Student: Which surface of the target does this binder cover?

Tutor: A helix face and a nearby loop on an endonuclease VII domain-containing protein from Mycobacteriales. The effects we discuss are judged at the interfaces of computed structures, and nothing is measured.

Student: The target sequence is: MKNYGLTAEDYWKLYEHQRKINEANGLPGVCAICGKGKGLKKNLAVDHDHKTGYVRGLLETCCNRNVLGHLGDSIEALERAIEYLKNPPAFDVIGKVVAPIESGQGLDIRPETKEET

The starting 94-residue minibinder is: SEEEEEEEAELEKMNAEELVEAANELIKEIKSVIKILGDSEEHQRIKEASKSFKEYVEEWKEKGDDPDDLRFPIRLFKRHLRRLKRRLRRKLNQ

This is the structural model for those sequences.
Amino acid sequence: MKNYGLTAEDYWKLYEHQRKINEANGLPGVCAICGKGKGLKKNLAVDHDHKTGYVRGLLETCCNRNVLGHLGDSIEALERAIEYLKNPPAFDVIGKVVAPIESGQGLDIRPETKEET
Amino acid sequence: SEEEEEEEAELEKMNAEELVEAANELIKEIKSVIKILGDSEEHQRIKEASKSFKEYVEEWKEKGDDPDDLRFPIRLFKRHLRRLKRRLRRKLNQ
Repeated sequence: MKNYGLTAEDYWKLYEHQRKINEANGLPGVCAICGKGKGLKKNLAVDHDHKTGYVRGLLETCCNRNVLGHLGDSIEALERAIEYLKNPPAFDVIGKVVAPIESGQGLDIRPETKEET
Repeated sequence: SEEEEEEEAELEKMNAEELVEAANELIKEIKSVIKILGDSEEHQRIKEASKSFKEYVEEWKEKGDDPDDLRFPIRLFKRHLRRLKRRLRRKLNQ
């Protein structure tokens, strides 16, 4: 049987390194991306670069799969995601529109003068 | 396994002083088994990780943090010790 990725001692060294960095940044966990998750009951995912095979660090499963995996390990894609959050295209095209409450109902368009009755 | 379940139950009962003592005894036992097995790159890495764990135990004692934060690495290193002991037993039974 083989442990592809890390031995227990290497896992611990990464774990402690990441914990200390997160602590210095005011984050409560160990995950190298979100700063959450300690892997106390289920170990953190051992992430690796799919092109090189190199181990990169310990991540919460969601950060591993849904952030890096979904975006294909692409720095460019992540940079585009950052730009998207800073400059959402909707602001340029339709302005600042409040989602689903506004779009579906017109719910709170009534004049506020009806509060008394 | 049943042995692992009993160890887990025992760790859950331990107070802070007992957890620290368990961690320190575990570190000593790992070093002792490695000494019998002999040096290797793997064993050197385990010794270094054990030193890091020892430093973590001292930090944990000073902070008075969550007991689960100490229970976790104890479980991690106990699993390693069990593998080292099995290796030792097989070597001696040859």

How do they meet?

Tutor: Through binder helices 3 and 4. The binder's Phe53, Tyr56, Pro73, Leu76 and Phe77 pack around target Trp12, and its Ser52 hydrogen-bonds to that residue. Salt bridges flank this patch.

Student: If the binder carried I46Y, Y56N, F72M and F77A, would binding get stronger?

Tutor: No, it is predicted to weaken. Binder Ile46 only grazes target Glu9, but Tyr56 and Phe77 lie against target Trp12, and Phe72 against target Tyr11, Tyr15 and Leu40. Losing those aromatic rings may be costly, though the mutant cannot be placed reliably, so its contacts are unknown.

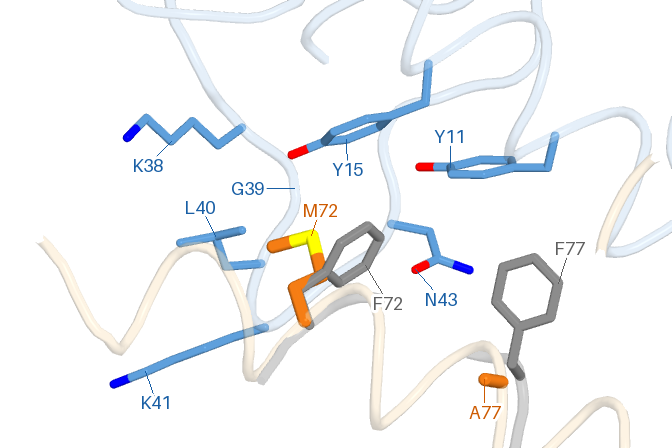
F72M and F77A overlaid on the earlier pose, with old side chains gray, new ones orange and target residues, including Tyr11, Tyr15 and Leu40, blue. Throughout, dashed lines are the polar contacts of just the one model drawn; the text counts only contacts that most of the models share.

Student: Does F72N with L76I favour binding or disfavour it?

Tutor: Disfavours it in the prediction, leaving no dependable pose. On helix 4, polar asparagine probably suits the patch around target Leu40 poorly, while isoleucine reshapes a side chain that rests on target Ala8 and Trp12. Either could be responsible.

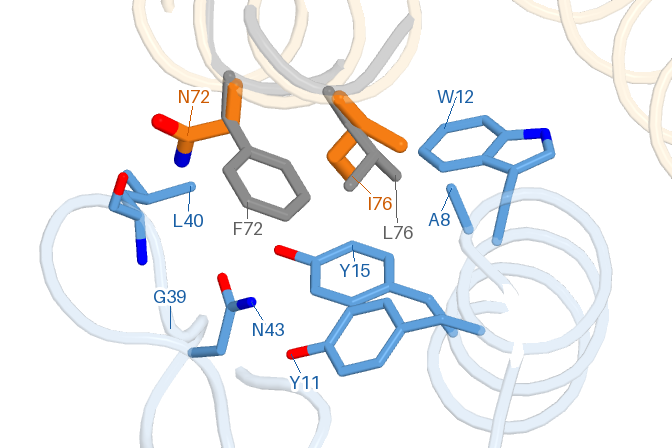
F72N and L76I overlaid on the earlier pose, near target Ala8, Trp12 and Leu40.

Student: Would E12K with P67L be a step backward?

Tutor: Yes, predicted binding worsens, and the pose becomes uncertain. Neither binder Glu12 in helix 1 nor Pro67 in helix 4 steadily touches the target, so contacts don't explain this.

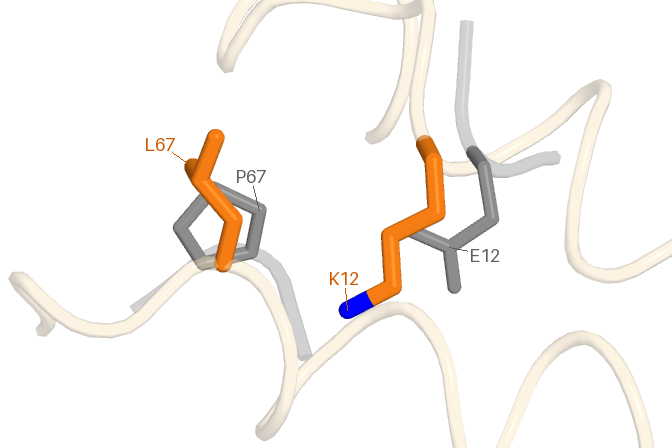
E12K and P67L, with no target residue close enough to draw.

Student: Would the E42D, R83Y mutant bind better or worse than the working design, our best so far?

Tutor: Worse, as modelled, with no clear placement. Binder Glu42 sits near the like-charged target Glu9, and aspartate keeps that charge. Binder Arg83 has no steady contact here, so the cause is unclear.

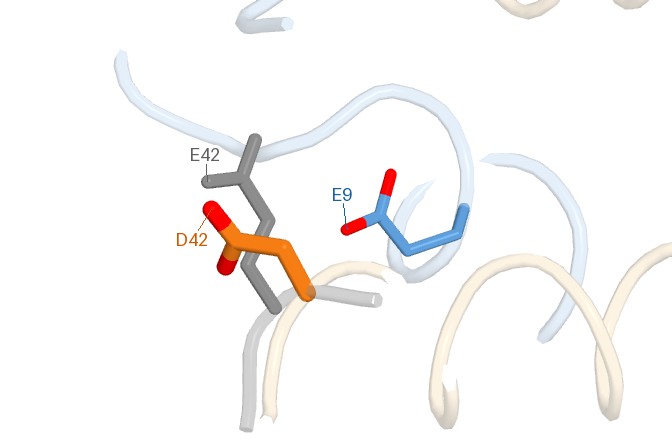
E42D beside target Glu9.

Student: Would E42Y and F72L strengthen binding?

Tutor: No, it is expected to weaken. Tyrosine removes the negative charge near target Glu9, but leucine may cover target Tyr11, Tyr15 and Leu40 less well than phenylalanine. Without a trustworthy pose, that remains a guess.

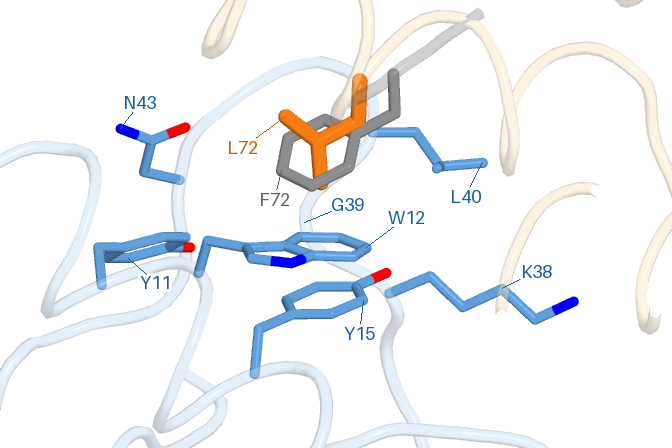
F72L near target Tyr11, Tyr15 and Leu40.

Student: Do E21K, K28A, S50V and F53L together favour binding?

Tutor: They do in the prediction, and all four enter the working design. Binder Leu53 keeps the packing on target Trp12, so a ring is unnecessary there, and binder Phe72 now reaches Trp12 too. Like-charge pairings of binder Glu59 with target Glu16 and binder Lys63 with target Arg19 disappear. The other three substituted positions make no steady contact, but no substitution can take sole credit.

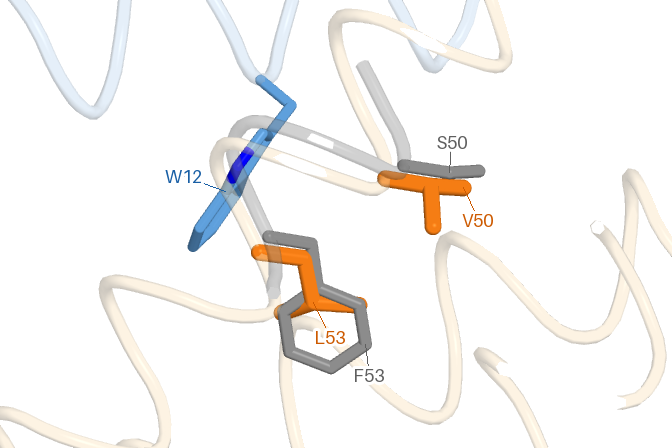
F53L and S50V with target Trp12.

Student: Would Y56Q with F72Y be a step backward?

Tutor: Yes, modelled binding worsens greatly, and no reliable pose emerges. Glutamine lacks the ring that binder Tyr56 lays against target Trp12, Glu16 and Arg19. Tyrosine at binder position 72 adds a hydroxyl that may be awkward to bury.

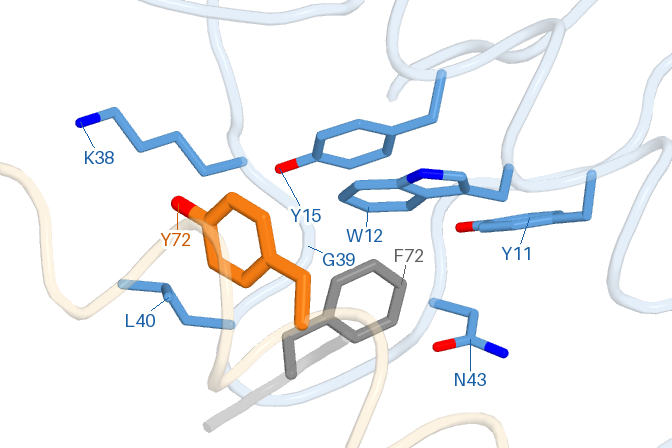
F72Y near target Tyr11, Trp12, Tyr15 and Leu40.

Student: Would a mutant with D66I, D69Q, R75W and L76I bind better or worse?

Tutor: Far worse, by prediction, with its position unresolved. Binder Asp66 only brushes target Leu40, but Asp69 forms a salt bridge with target Lys38, and Arg75 hydrogen-bonds to the Leu40 backbone. Losing these links to the loop could matter, as could reshaping binder Leu76.

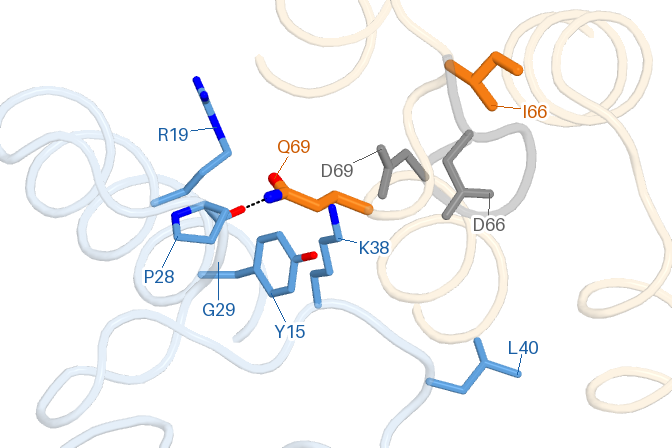
D69Q and D66I near target Tyr15, Lys38 and Leu40.

Student: With E12K, A49I, D69P and L76F, would binding get stronger?

Tutor: No, it is predicted to weaken sharply, and the new contacts are uncertain. Proline removes the charge facing target Lys38. Larger side chains at binder positions 49 and 76 may crowd target Glu9, Ala8 and Trp12, while binder Glu12 has no steady contact to lose.

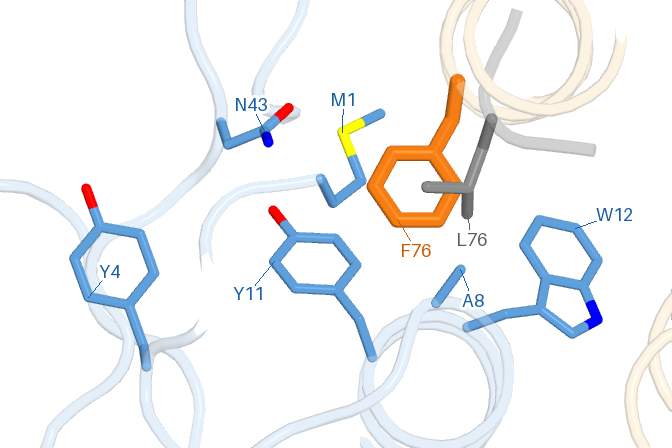
L76F near target Ala8, Tyr11 and Trp12.

Student: Does A49I with F77V favour binding or disfavour it?

Tutor: Strongly disfavours it, as computed, without a settled pose. Isoleucine may be too bulky where binder Ala49 meets target Glu9, and valine too short to replace Phe77 against target Trp12.

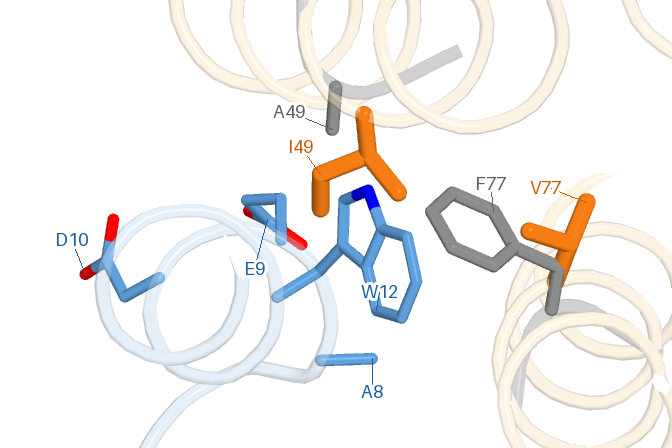
A49I and F77V overlaid on the earlier pose, near target Glu9 and Trp12.

Student: Would K47L with S52I be a step backward?

Tutor: No, a predicted step forward, and both join the working design. In helix 3, Ile52 trades serine's hydrogen bond for packing on target Trp12, Lys13 and Glu16. Even charged residues have carbon stretches that a hydrophobic neighbour can cover. Binder Ala49 also gains target Lys13, and binder Glu59 bridges to target Lys20, though it nears Glu16 again and binder Asp68 loses its packing on target Leu40. Binder position 47 makes no steady contact, so S52I is the likelier contributor, but it is not isolated.

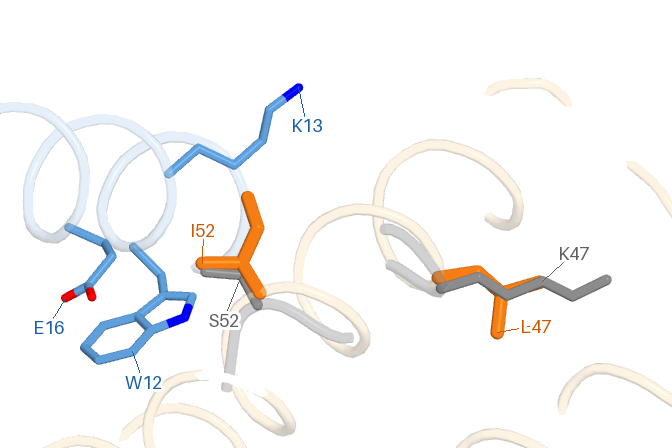
S52I and K47L with target Trp12, Lys13 and Glu16.

Student: Would the Y56Q, L76I mutant bind better or worse than that?

Tutor: Much worse in the model, with no dependable placement. Both original side chains touch target Trp12, so its enclosure plausibly suffers. Isoleucine branches nearer the backbone than leucine and need not fit the same space.

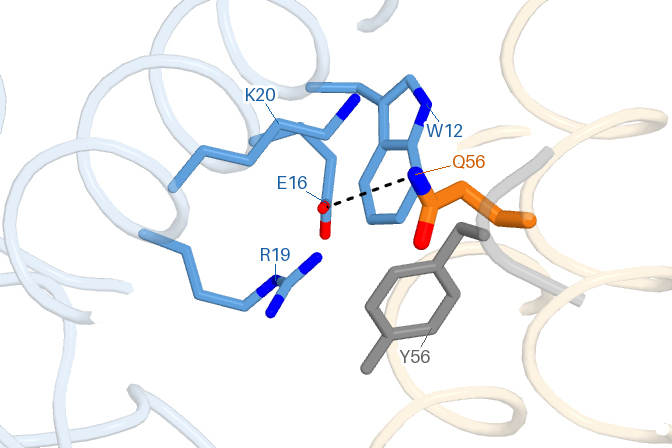
Y56Q near target Trp12, Glu16 and Arg19.

Student: If the binder carried K31E and H80I, would binding strengthen?

Tutor: Yes, the predicted gain is large, and both are kept. In helix 4, His80 hydrogen-bonds to target Glu9 at this stage, whereas Ile80 packs against Ala8 and Glu9. Binder Ala49 also gains a backbone hydrogen bond with target Trp12. Nonpolar cover probably suits the small Ala8, although K31E, without steady contact from helix 2, may contribute.

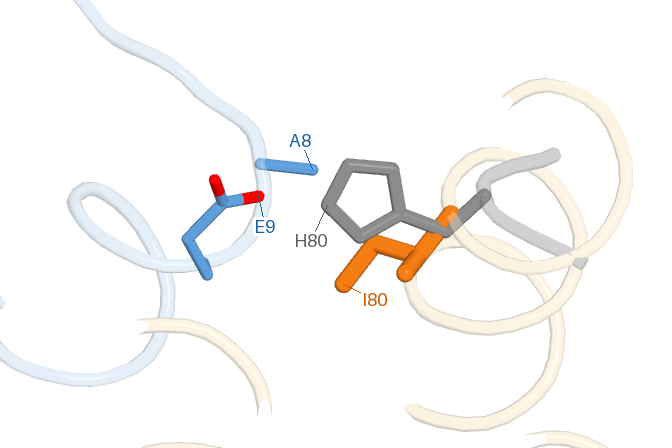
H80I beside target Ala8 and Glu9.

Student: Does L53D with D69S favour binding?

Tutor: It heavily disfavours predicted binding, leaving the pose undetermined. Aspartate puts a charge where binder Leu53 meets target Trp12, and serine cannot keep the salt bridge to target Lys38. Both could hurt.

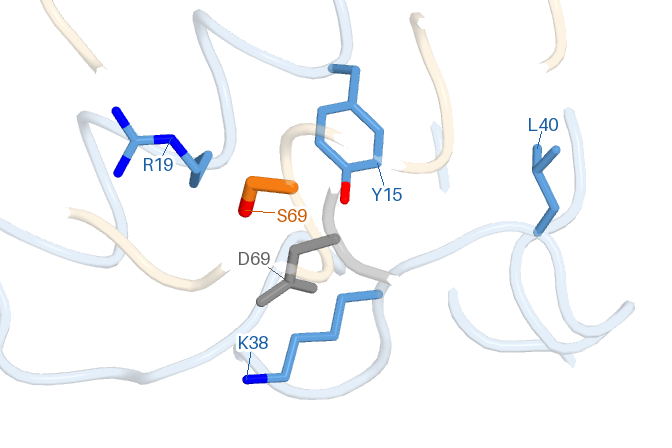
D69S near target Tyr15, Lys38 and Leu40.

Student: Would A49I with Y56L set the binder back?

Tutor: Yes, computed binding falls steeply, with no credible pose. Binder Ala49 now sits against target Glu9, Trp12 and Lys13, probably with little spare room. Leucine may also fail to span target Trp12, Glu16 and Arg19 as Tyr56 does.

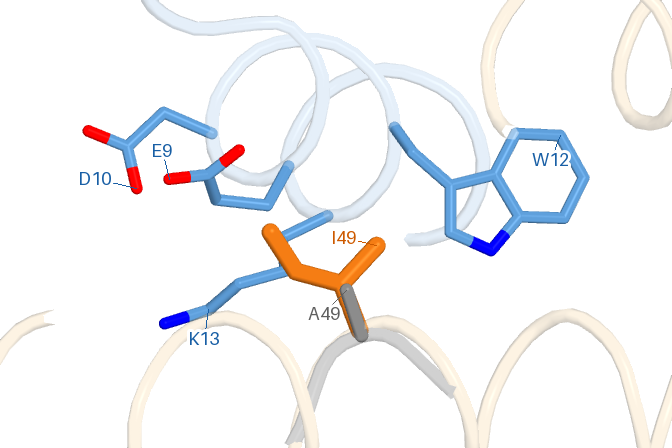
A49I overlaid on the earlier pose, near target Glu9, Trp12 and Lys13.

Student: Would the D68E, R79Q mutant bind better or worse?

Tutor: Neither; it is predicted to be about the same, so the working design stays. The longer binder Glu68 packs against target Leu40, but binder Arg75 loses its hydrogen bond there, perhaps cancelling any gain. Binder position 79 merely shifts from grazing target Asn43 to grazing Met1 and Ala8.

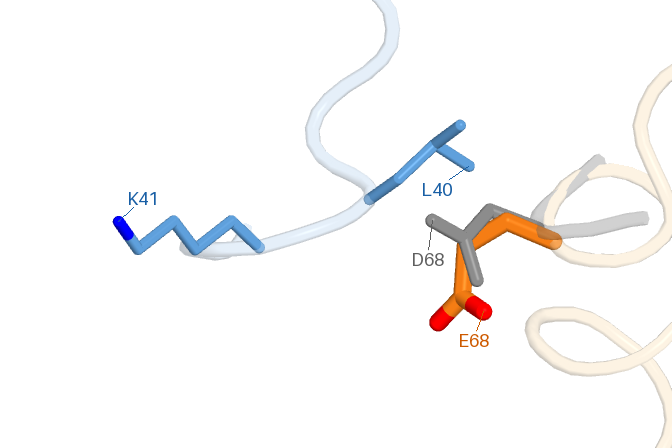
D68E beside target Leu40 and Lys41.

Student: Would A28K and R79K make binding stronger?

Tutor: No, expected binding stays about level, and neither is kept. Binder position 28 still has no steady contact, and Lys79 keeps its charge while brushing target Met1 instead of Asn43.

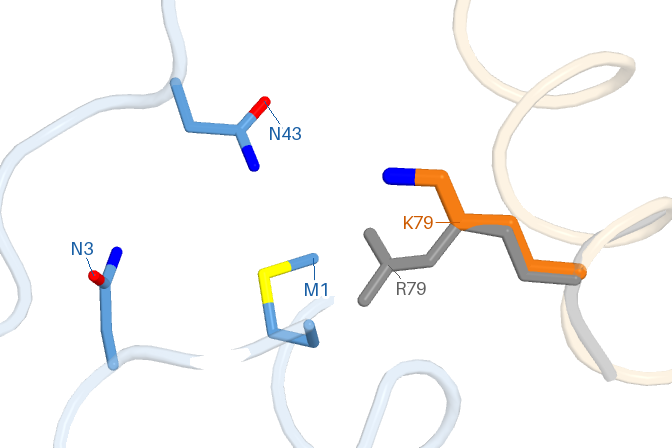
R79K near target Met1, Asn3 and Asn43.

Student: Which design is best overall?

Tutor: The one carrying E21K, K28A, K31E, K47L, S50V, S52I, F53L and H80I, predicted to bind far better than the start, with a confidently modelled interface: SEEEEEEEAELEKMNAEELVKAANELIAEIESVIKILGDSEEHQRILEAVKILKEYVEEWKEKGDDPDDLRFPIRLFKRILRRLKRRLRRKLNQ

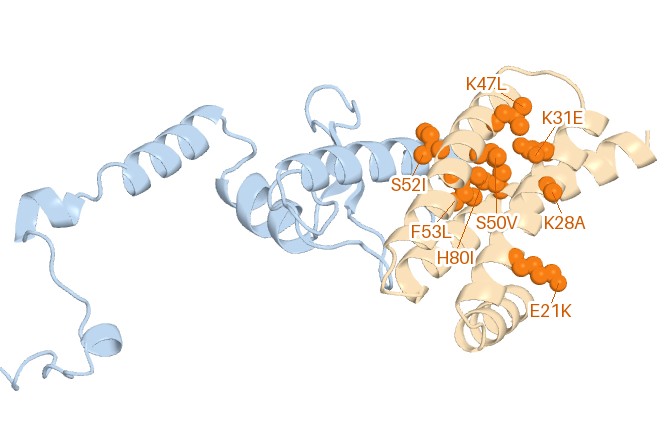
The final complex, with the target pale blue, the binder pale orange and side chains that differ from the start as orange spheres.

Student: So what does this target want from a binder?

Tutor: The predictions favour a hydrophobic enclosure for target Trp12: aliphatic Ile52, Leu53 and Leu76, aromatic Tyr56, Phe72 and Phe77, Pro73, and a small Ala49. Binder Ile80 extends that cover to target Ala8 and Glu9.

Around the rim, they favour complementary charges: binder Arg45 and Arg83 for target Asp10 and Glu9, Glu48 for target Lys13, Glu59 for target Arg19 and Lys20, and Asp69 for target Lys38.

They argue against bulk at binder position 49, charge at 53, replacing the aromatics at 56, 72 and 77, reshaping Leu76, or neutralising Asp69. Each warning is an inference, because those substitutions always come with others.